Side-chain changes in a minibinder against an endonuclease/exonuclease/phosphatase domain protein

The target is an endonuclease/exonuclease/phosphatase domain-containing protein from the BOP clade of grasses, or possibly one domain of it.

Target sequence: MNCLSWNCRGGGNVATVRDLCALVRAHNPLIVFLCETRQKCDRMKRLCSRLGLKGFAGSDSDGFSGGLALFWHESLFGYSGN

The site is largely hydrophobic. It includes the target's strand from Asn2 to Asn7, further strand residues such as Ile31, Phe33, Leu68, Leu70 and Trp72, and helical residues Leu23, His27 and Leu76.

The starting binder has 85 residues: MKKEIKKLIRILRKILKVSIRGEKRLKKEGKFDEYIELLNEPMFLDIETNNVLVYDLKKKKYYKAKNIPAERAKNVKKMIKILKQ

In silico complex, binder last:
């Protein structure tokens, strides 16, 4: 089981998102934890569908620095979808 | 606290432990420049073995590392707080 952690320094950057999607596809991590997203949580949450990860928690950036996004696989949910 | 959140926190604490250990080692060995180079690279932690694999985006190569930047430790602690609210 792999956990991806990345200080991505700009989660709105097209090249960064492309690299992230490729890494998630190659490794199928259970958790993806991004730091320094420089984005609001709502914008980062939109990446859930592209990453194939349904769980989300985060902290807003002020636009210049900071920002956290945690994505996790649905297998961690308390129910398996009845 | 929900079962899902407890598991997330347990996994985040593993990342935290590896981050703290890595920073102490880099300072002891005087390899601060290597620490700066690792700051922004994607890192994969195997939660069963605690092995860390880093992907060098420029060279498109993987390498094993025992070092994780201390900046990640601060952010891991912040995420744990968010999950506990």
């Amino acid at each position: 089981m792999n956990c991806l952690s990345w200080n991505c320094r700009g989660g709105g950057n097209v090249a960064t998102v492309r690299d992230l999607c490729a890494l998630v596809r190659a490794h199928n991590p259970l958790i993806v934890f991004l730091c320094e997203t420089r984005q609001k949580c709502d914008r980062m949450k939109r990446l859930c569908s592209r990453l194939g990860l349904k769980g989300f928690a985060g902290s807003d950036s002020d636009g210049f620095s900071g920002g956290l996004a945690l994505f996790w696989h649905e297998s961690l949910f308390g129910y398996s979808g009845n | 606290m929900k079962k899902e959140i407890k598991k997330l926190i347990r996994i985040l604490r593993k990342i935290l432990k590896v981050s703290i250990r890595g920073e102490k080692r880099l300072k002891k060995e005087g390899k601060f420049d290597e620490y700066i180079e690792l700051l922004n690279e994607p890192m994969f932690l195997d939660i069963e073995t605690n092995n860390v694999l880093v992907y060098d985006l420029k060279k498109k190569k993987y390498y094993k590392a025992k070092n994780i930047p201390a900046e990640r430790a601060k952010n891991v602690k912040k995420m744990i707080k968010i999950l506990k609210q």

All structures and binding effects described here come from computational prediction, not from experiments. Each candidate makes changes to the template, the best binder so far.

1. Leucine 45 to glutamate with methionine 79 to asparagine scores far below the template. Binder Leu45 pairs its backbone with target Cys3, while Met79, on the binder's third helix, lies against target Phe33, Ala57, Leu68 and Leu70. The candidate cannot be placed reliably. Polar side chains probably suit these surroundings poorly, though either change could be responsible.

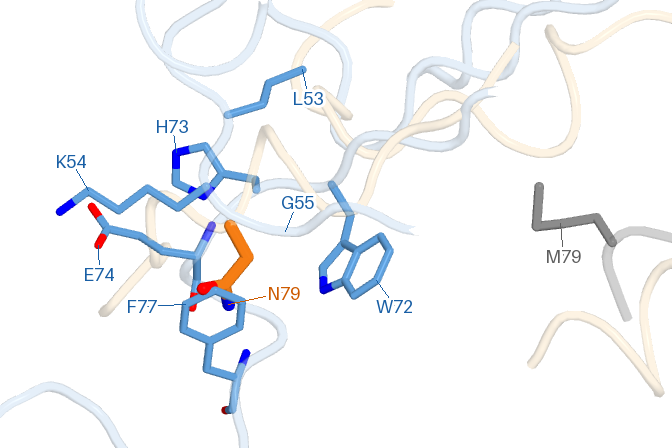
Methionine 79 to asparagine is overlaid on the earlier pose near target Trp72 and Phe77, with the old side chain gray, the new one orange and target residues blue. Only one of the repeated predictions is pictured each time, with dashes for its possible hydrogen bonds; the text follows the consensus of the predictions, so the two can differ.

2. Leucine 8 to glutamate, leucine 39 to histidine and valine 76 to alanine are predicted to bind much more weakly. Leu8, on the binder's first helix, meets target Ile31, Trp72 and Leu76; glutamate only grazes Ile31. Binder positions 39 and 76 lose touch with target Asn7 and Phe33 respectively, and the binder shifts. Charge on a hydrophobic patch is one plausible cause.

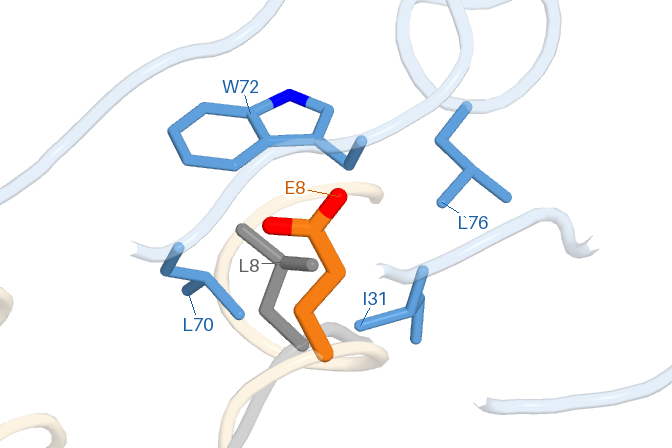
Leucine 8 to glutamate is shown with target Ile31, Leu70, Trp72 and Leu76.

3. Glutamate 4 to leucine with leucine 83 to tyrosine is expected to reduce affinity sharply. Binder Glu4's hydrogen bond to target Trp72 disappears, as does Leu83's contact with target Leu70. Neither replacement finds a steady partner, and the first helix moves toward target Leu68, suggesting that one or both original residues help position it.

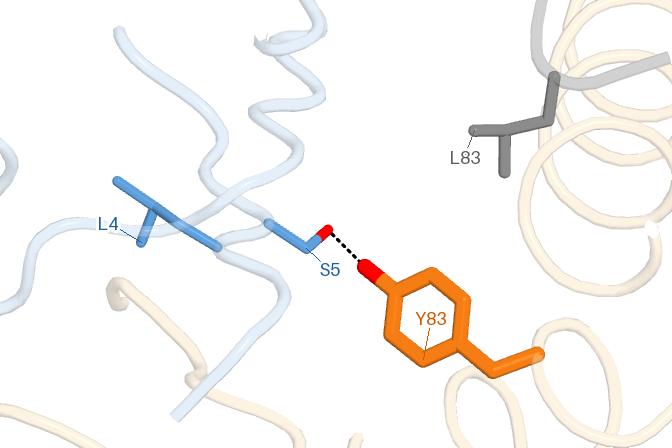
Leucine 83 to tyrosine appears near target Leu4 and Ser5, with the old binder overlaid on the new pose.

4. Asparagine 75 to glycine with lysine 78 to glutamine scores level with the template, which is kept. Glycine gives up most of the asparagine's contact with target Phe33, Cys35 and Leu68, while glutamine still rests on Leu68. These third-helix positions appear tolerant.

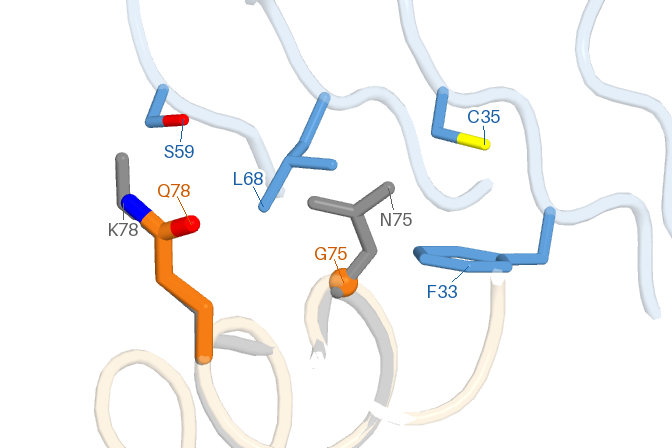
Asparagine 75 to glycine and lysine 78 to glutamine are shown with target Phe33, Cys35, Ser59 and Leu68.

5. Isoleucine 11 to valine, leucine 12 to arginine and phenylalanine 44 to asparagine are predicted to bind far worse. In the template, Ile11 meets target Ile31, Leu12 meets target Leu70, and Phe44, on the first strand, covers target Leu4, Leu23 and His27. No dependable pose emerges, plausibly because arginine and asparagine bring polarity to hydrophobic contacts.

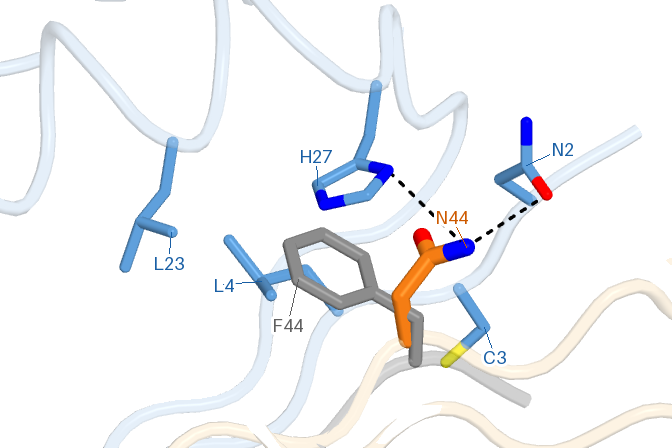
Phenylalanine 44 to asparagine is drawn with target Leu4, Leu23 and His27.

6. Leucine 57 to arginine, arginine 72 to lysine and methionine 79 to arginine score far below the template. In the binder's loops, Leu57 originally leans on target Trp6 and Arg72 hydrogen-bonds to target Ser5. The new placement is uncertain; charge at the hydrophobic seat of position 79 may contribute.

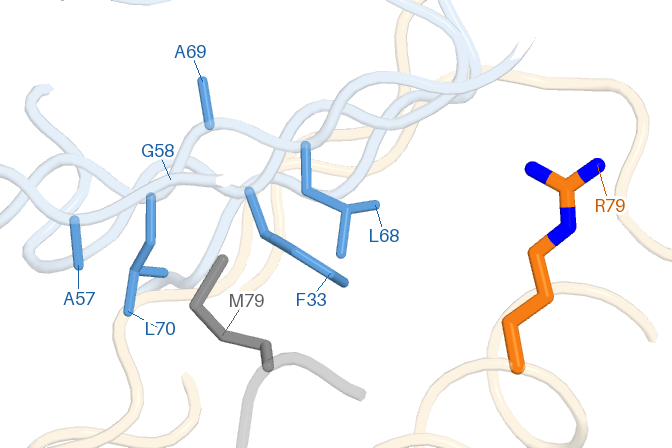
Methionine 79 to arginine is overlaid on the earlier pose beside target Phe33, Ala57, Leu68 and Leu70.

7. Glutamate 71 to lysine with methionine 79 to glutamate is predicted to diminish binding greatly. Binder loop position 71 loses only a faint contact with target Asn7, whereas position 79 loses its whole hydrophobic patch. The latter seems the likelier cause, although it is not tested alone.

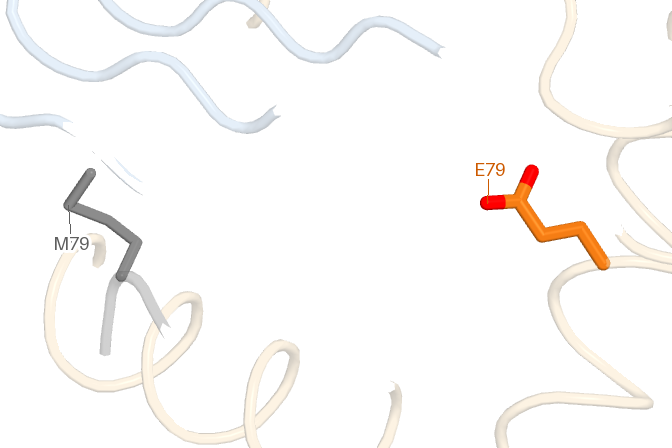
Methionine 79 to glutamate is shown with the old binder overlaid on the new pose.

8. Leucine 8 to isoleucine with asparagine 75 to histidine leaves predicted binding about the same, and neither is adopted. Isoleucine keeps target Ile31 and Trp72 but not Leu76, and histidine retains target Phe33, Cys35 and Leu68. Similar packing probably explains the similar result.

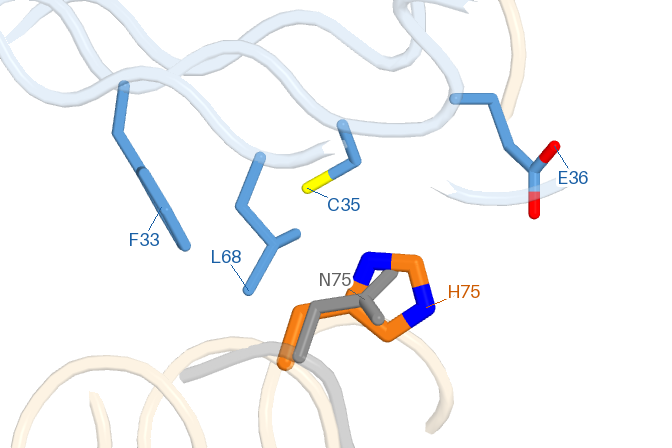
Asparagine 75 to histidine appears with target Phe33, Cys35, Glu36 and Leu68.

9. Leucine 8 to valine, proline 42 to lysine and tyrosine 62 to alanine are expected to enhance affinity, and all enter the template. Valine keeps only target Trp72. Lysine merely brushes target Trp6, where proline sat against Trp6 and Leu23, and alanine drops the hydrogen bond to target His27. Elsewhere, binder Ile5 gains target Trp72, and binder Leu12 and Glu71 gain target Phe33, while other contacts vanish. This mixed exchange does not clearly explain the gain.

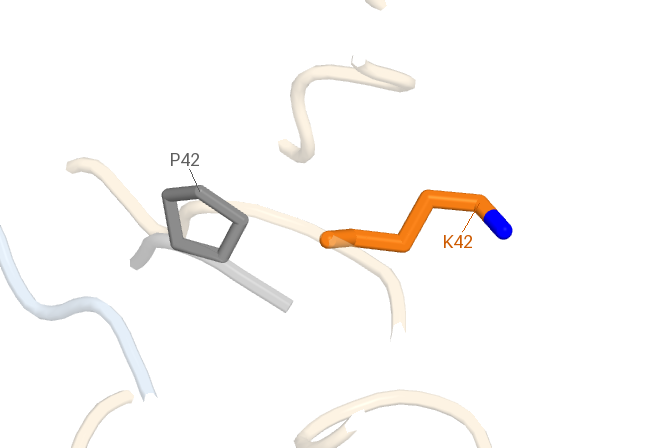
Proline 42 to lysine is shown with the old binder overlaid on the new pose.

10. Isoleucine 5 to serine, phenylalanine 44 to aspartate and isoleucine 47 to serine score far below the new template. Binder position 5 nearly lets go of target Trp72, and positions 44 and 47 lose light contacts along target Met1 to Leu4. Removing hydrophobic surface probably outweighs the hydrogen bonds gained elsewhere.

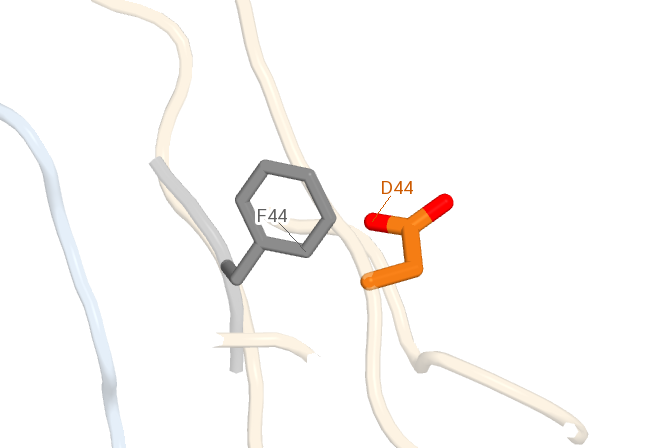
Phenylalanine 44 to aspartate is shown with the old binder overlaid on the new pose.

11. Aspartate 46 to proline, glutamate 71 to phenylalanine and methionine 79 to isoleucine leave expected affinity essentially unchanged, so the template stays. Proline settles against target Cys3, and phenylalanine reaches target Cys3, Leu4 and Ser5 as well as Phe33. Isoleucine still covers target Phe33, Leu68 and Leu70, suggesting that another aliphatic residue can serve at position 79.

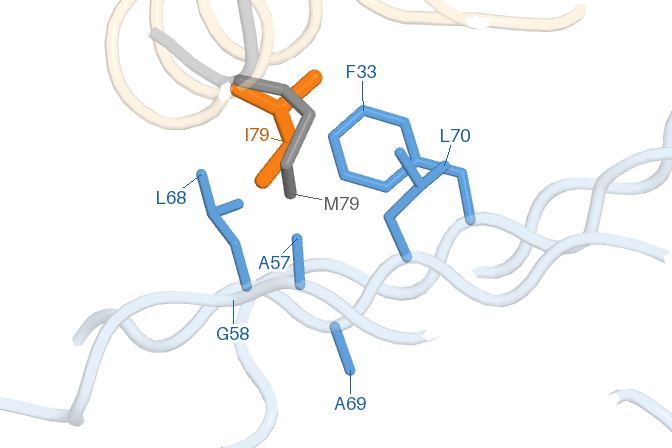
Methionine 79 to isoleucine is drawn with target Phe33, Ala57, Leu68 and Leu70.

12. Lysine 3 to proline, aspartate 46 to asparagine and isoleucine 82 to tryptophan are predicted to bind much more weakly. Asparagine and tryptophan add hydrogen bonds to the backbones of target Cys3 and Gly58, but binder Met79 and Leu83 lose target Ala57 and Trp72 respectively. The bulky tryptophan may unseat the third helix, or proline may disturb the first.

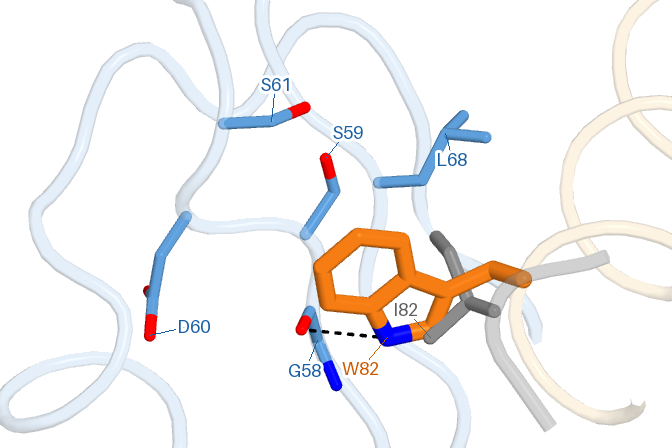
Isoleucine 82 to tryptophan appears with target Gly58, Ser59 and Leu68.

13. Lysine 42 to glutamate with methionine 43 to proline scores below the template. Glutamate, like lysine, only skims target Trp6. Proline trades light contact with target Leu4 and Ser5 for packing against Trp6 and Leu23. It lacks a backbone amide hydrogen, however, which may make it a poor fit for this binder strand.

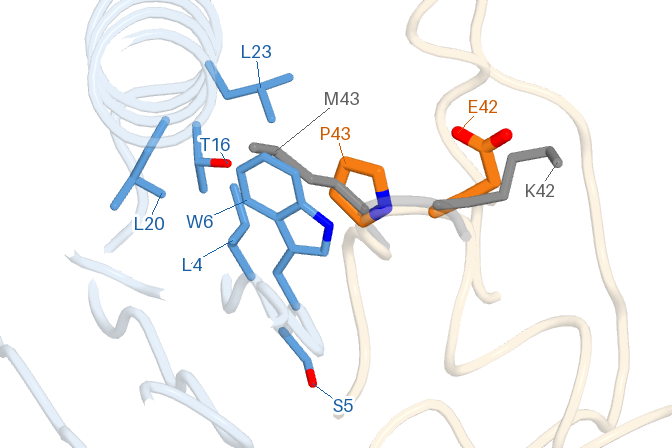
Lysine 42 to glutamate and methionine 43 to proline are shown with target Leu4, Ser5, Trp6 and Leu23.

14. Valine 8 to leucine, lysine 42 to tyrosine and phenylalanine 44 to histidine are expected to reduce affinity greatly. The binder docks differently: leucine meets target Ile31 instead of Trp72, and neither new ring holds a steady contact. Since the starting binder accommodates Leu8, the other changes are likelier causes.

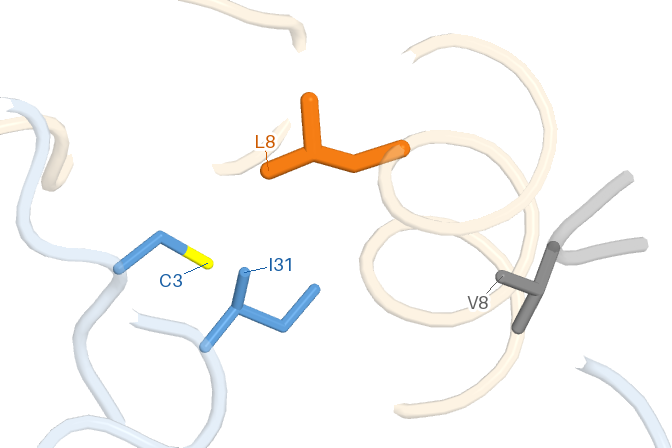
Valine 8 to leucine appears near target Cys3 and Ile31, with the old binder overlaid on the new pose.

15. Lysine 42 to proline with methionine 43 to leucine is predicted to bind more tightly and becomes the template. Proline again nestles against target Trp6 and Leu23, leucine's backbone hydrogen-bonds to that of target Ser5, and binder Leu57 gains target Asp19. The starting binder, with Pro42 and Met43, has the same backbone bond, so the rigid proline may align the strand, though the changes are not separated.

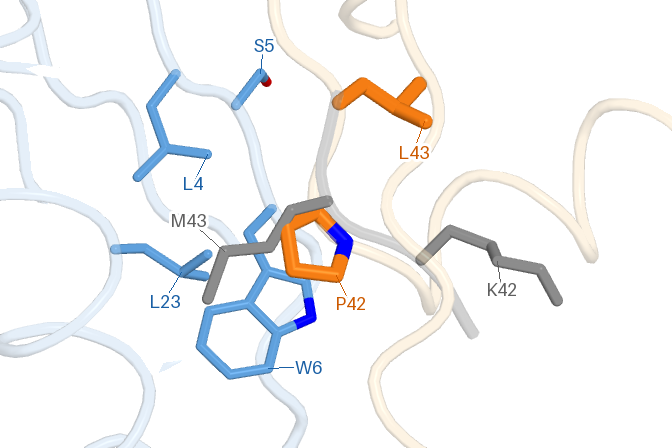
Lysine 42 to proline and methionine 43 to leucine appear with target Leu4, Ser5, Trp6 and Leu23, with the old binder overlaid on the new pose.

16. Glutamate 4 to tryptophan, methionine 79 to phenylalanine and leucine 83 to phenylalanine score far below the template. Tryptophan still touches target Trp72, but without the hydrogen bond. As the binder shifts, position 79 leaves its patch for target Cys3, and position 83 moves from target Ala57 and Trp72 to Ile31. The aromatic rings may be too bulky for the original fit.

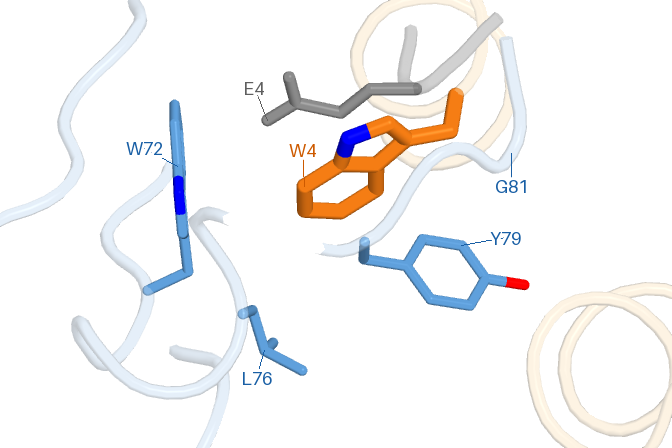
Glutamate 4 to tryptophan appears near target Trp72, Leu76 and Tyr79, with the old binder overlaid on the new pose.

The best design is candidate 15, which has a confidently modelled interface and is predicted to bind far better than the start. Its net changes are leucine 8 to valine, methionine 43 to leucine and tyrosine 62 to alanine.

Final sequence: MKKEIKKVIRILRKILKVSIRGEKRLKKEGKFDEYIELLNEPLFLDIETNNVLVYDLKKKKAYKAKNIPAERAKNVKKMIKILKQ

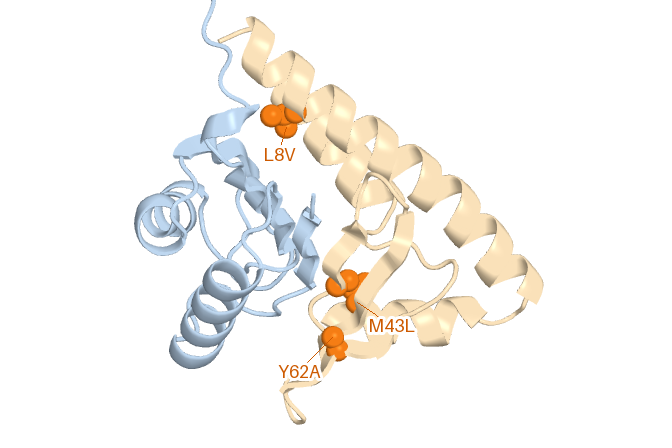
The final complex shows the target in pale blue and the binder in pale orange, with side chains that differ from the start as orange spheres.

The predictions favor a binder that combines strand pairing with closely fitted hydrophobic helices. Binder Leu43 and Leu45 pair with the backbones of target Ser5 and Cys3, while a proline at 42 and a phenylalanine at 44 together cover target Leu4, Trp6, Leu23 and His27.

On the third helix, they favor methionine or perhaps isoleucine at 79, facing target Phe33, Leu68 and Leu70, with aliphatic residues at 82 and 83. On the first, they favor Glu4 hydrogen-bonding to target Trp72, and aliphatic residues at 5, 8, 11 and 12 against target Ile31, Phe33, Trp72 and Leu76. Binder positions 62, 71, 75 and 78 look more permissive.

Because changes always come in groups, these single-position preferences are inferences. On that basis, the predictions argue against polar or charged replacements at binder positions 8, 12, 44 and 79, proline at 43, and large aromatics at 4, 79, 82 and 83.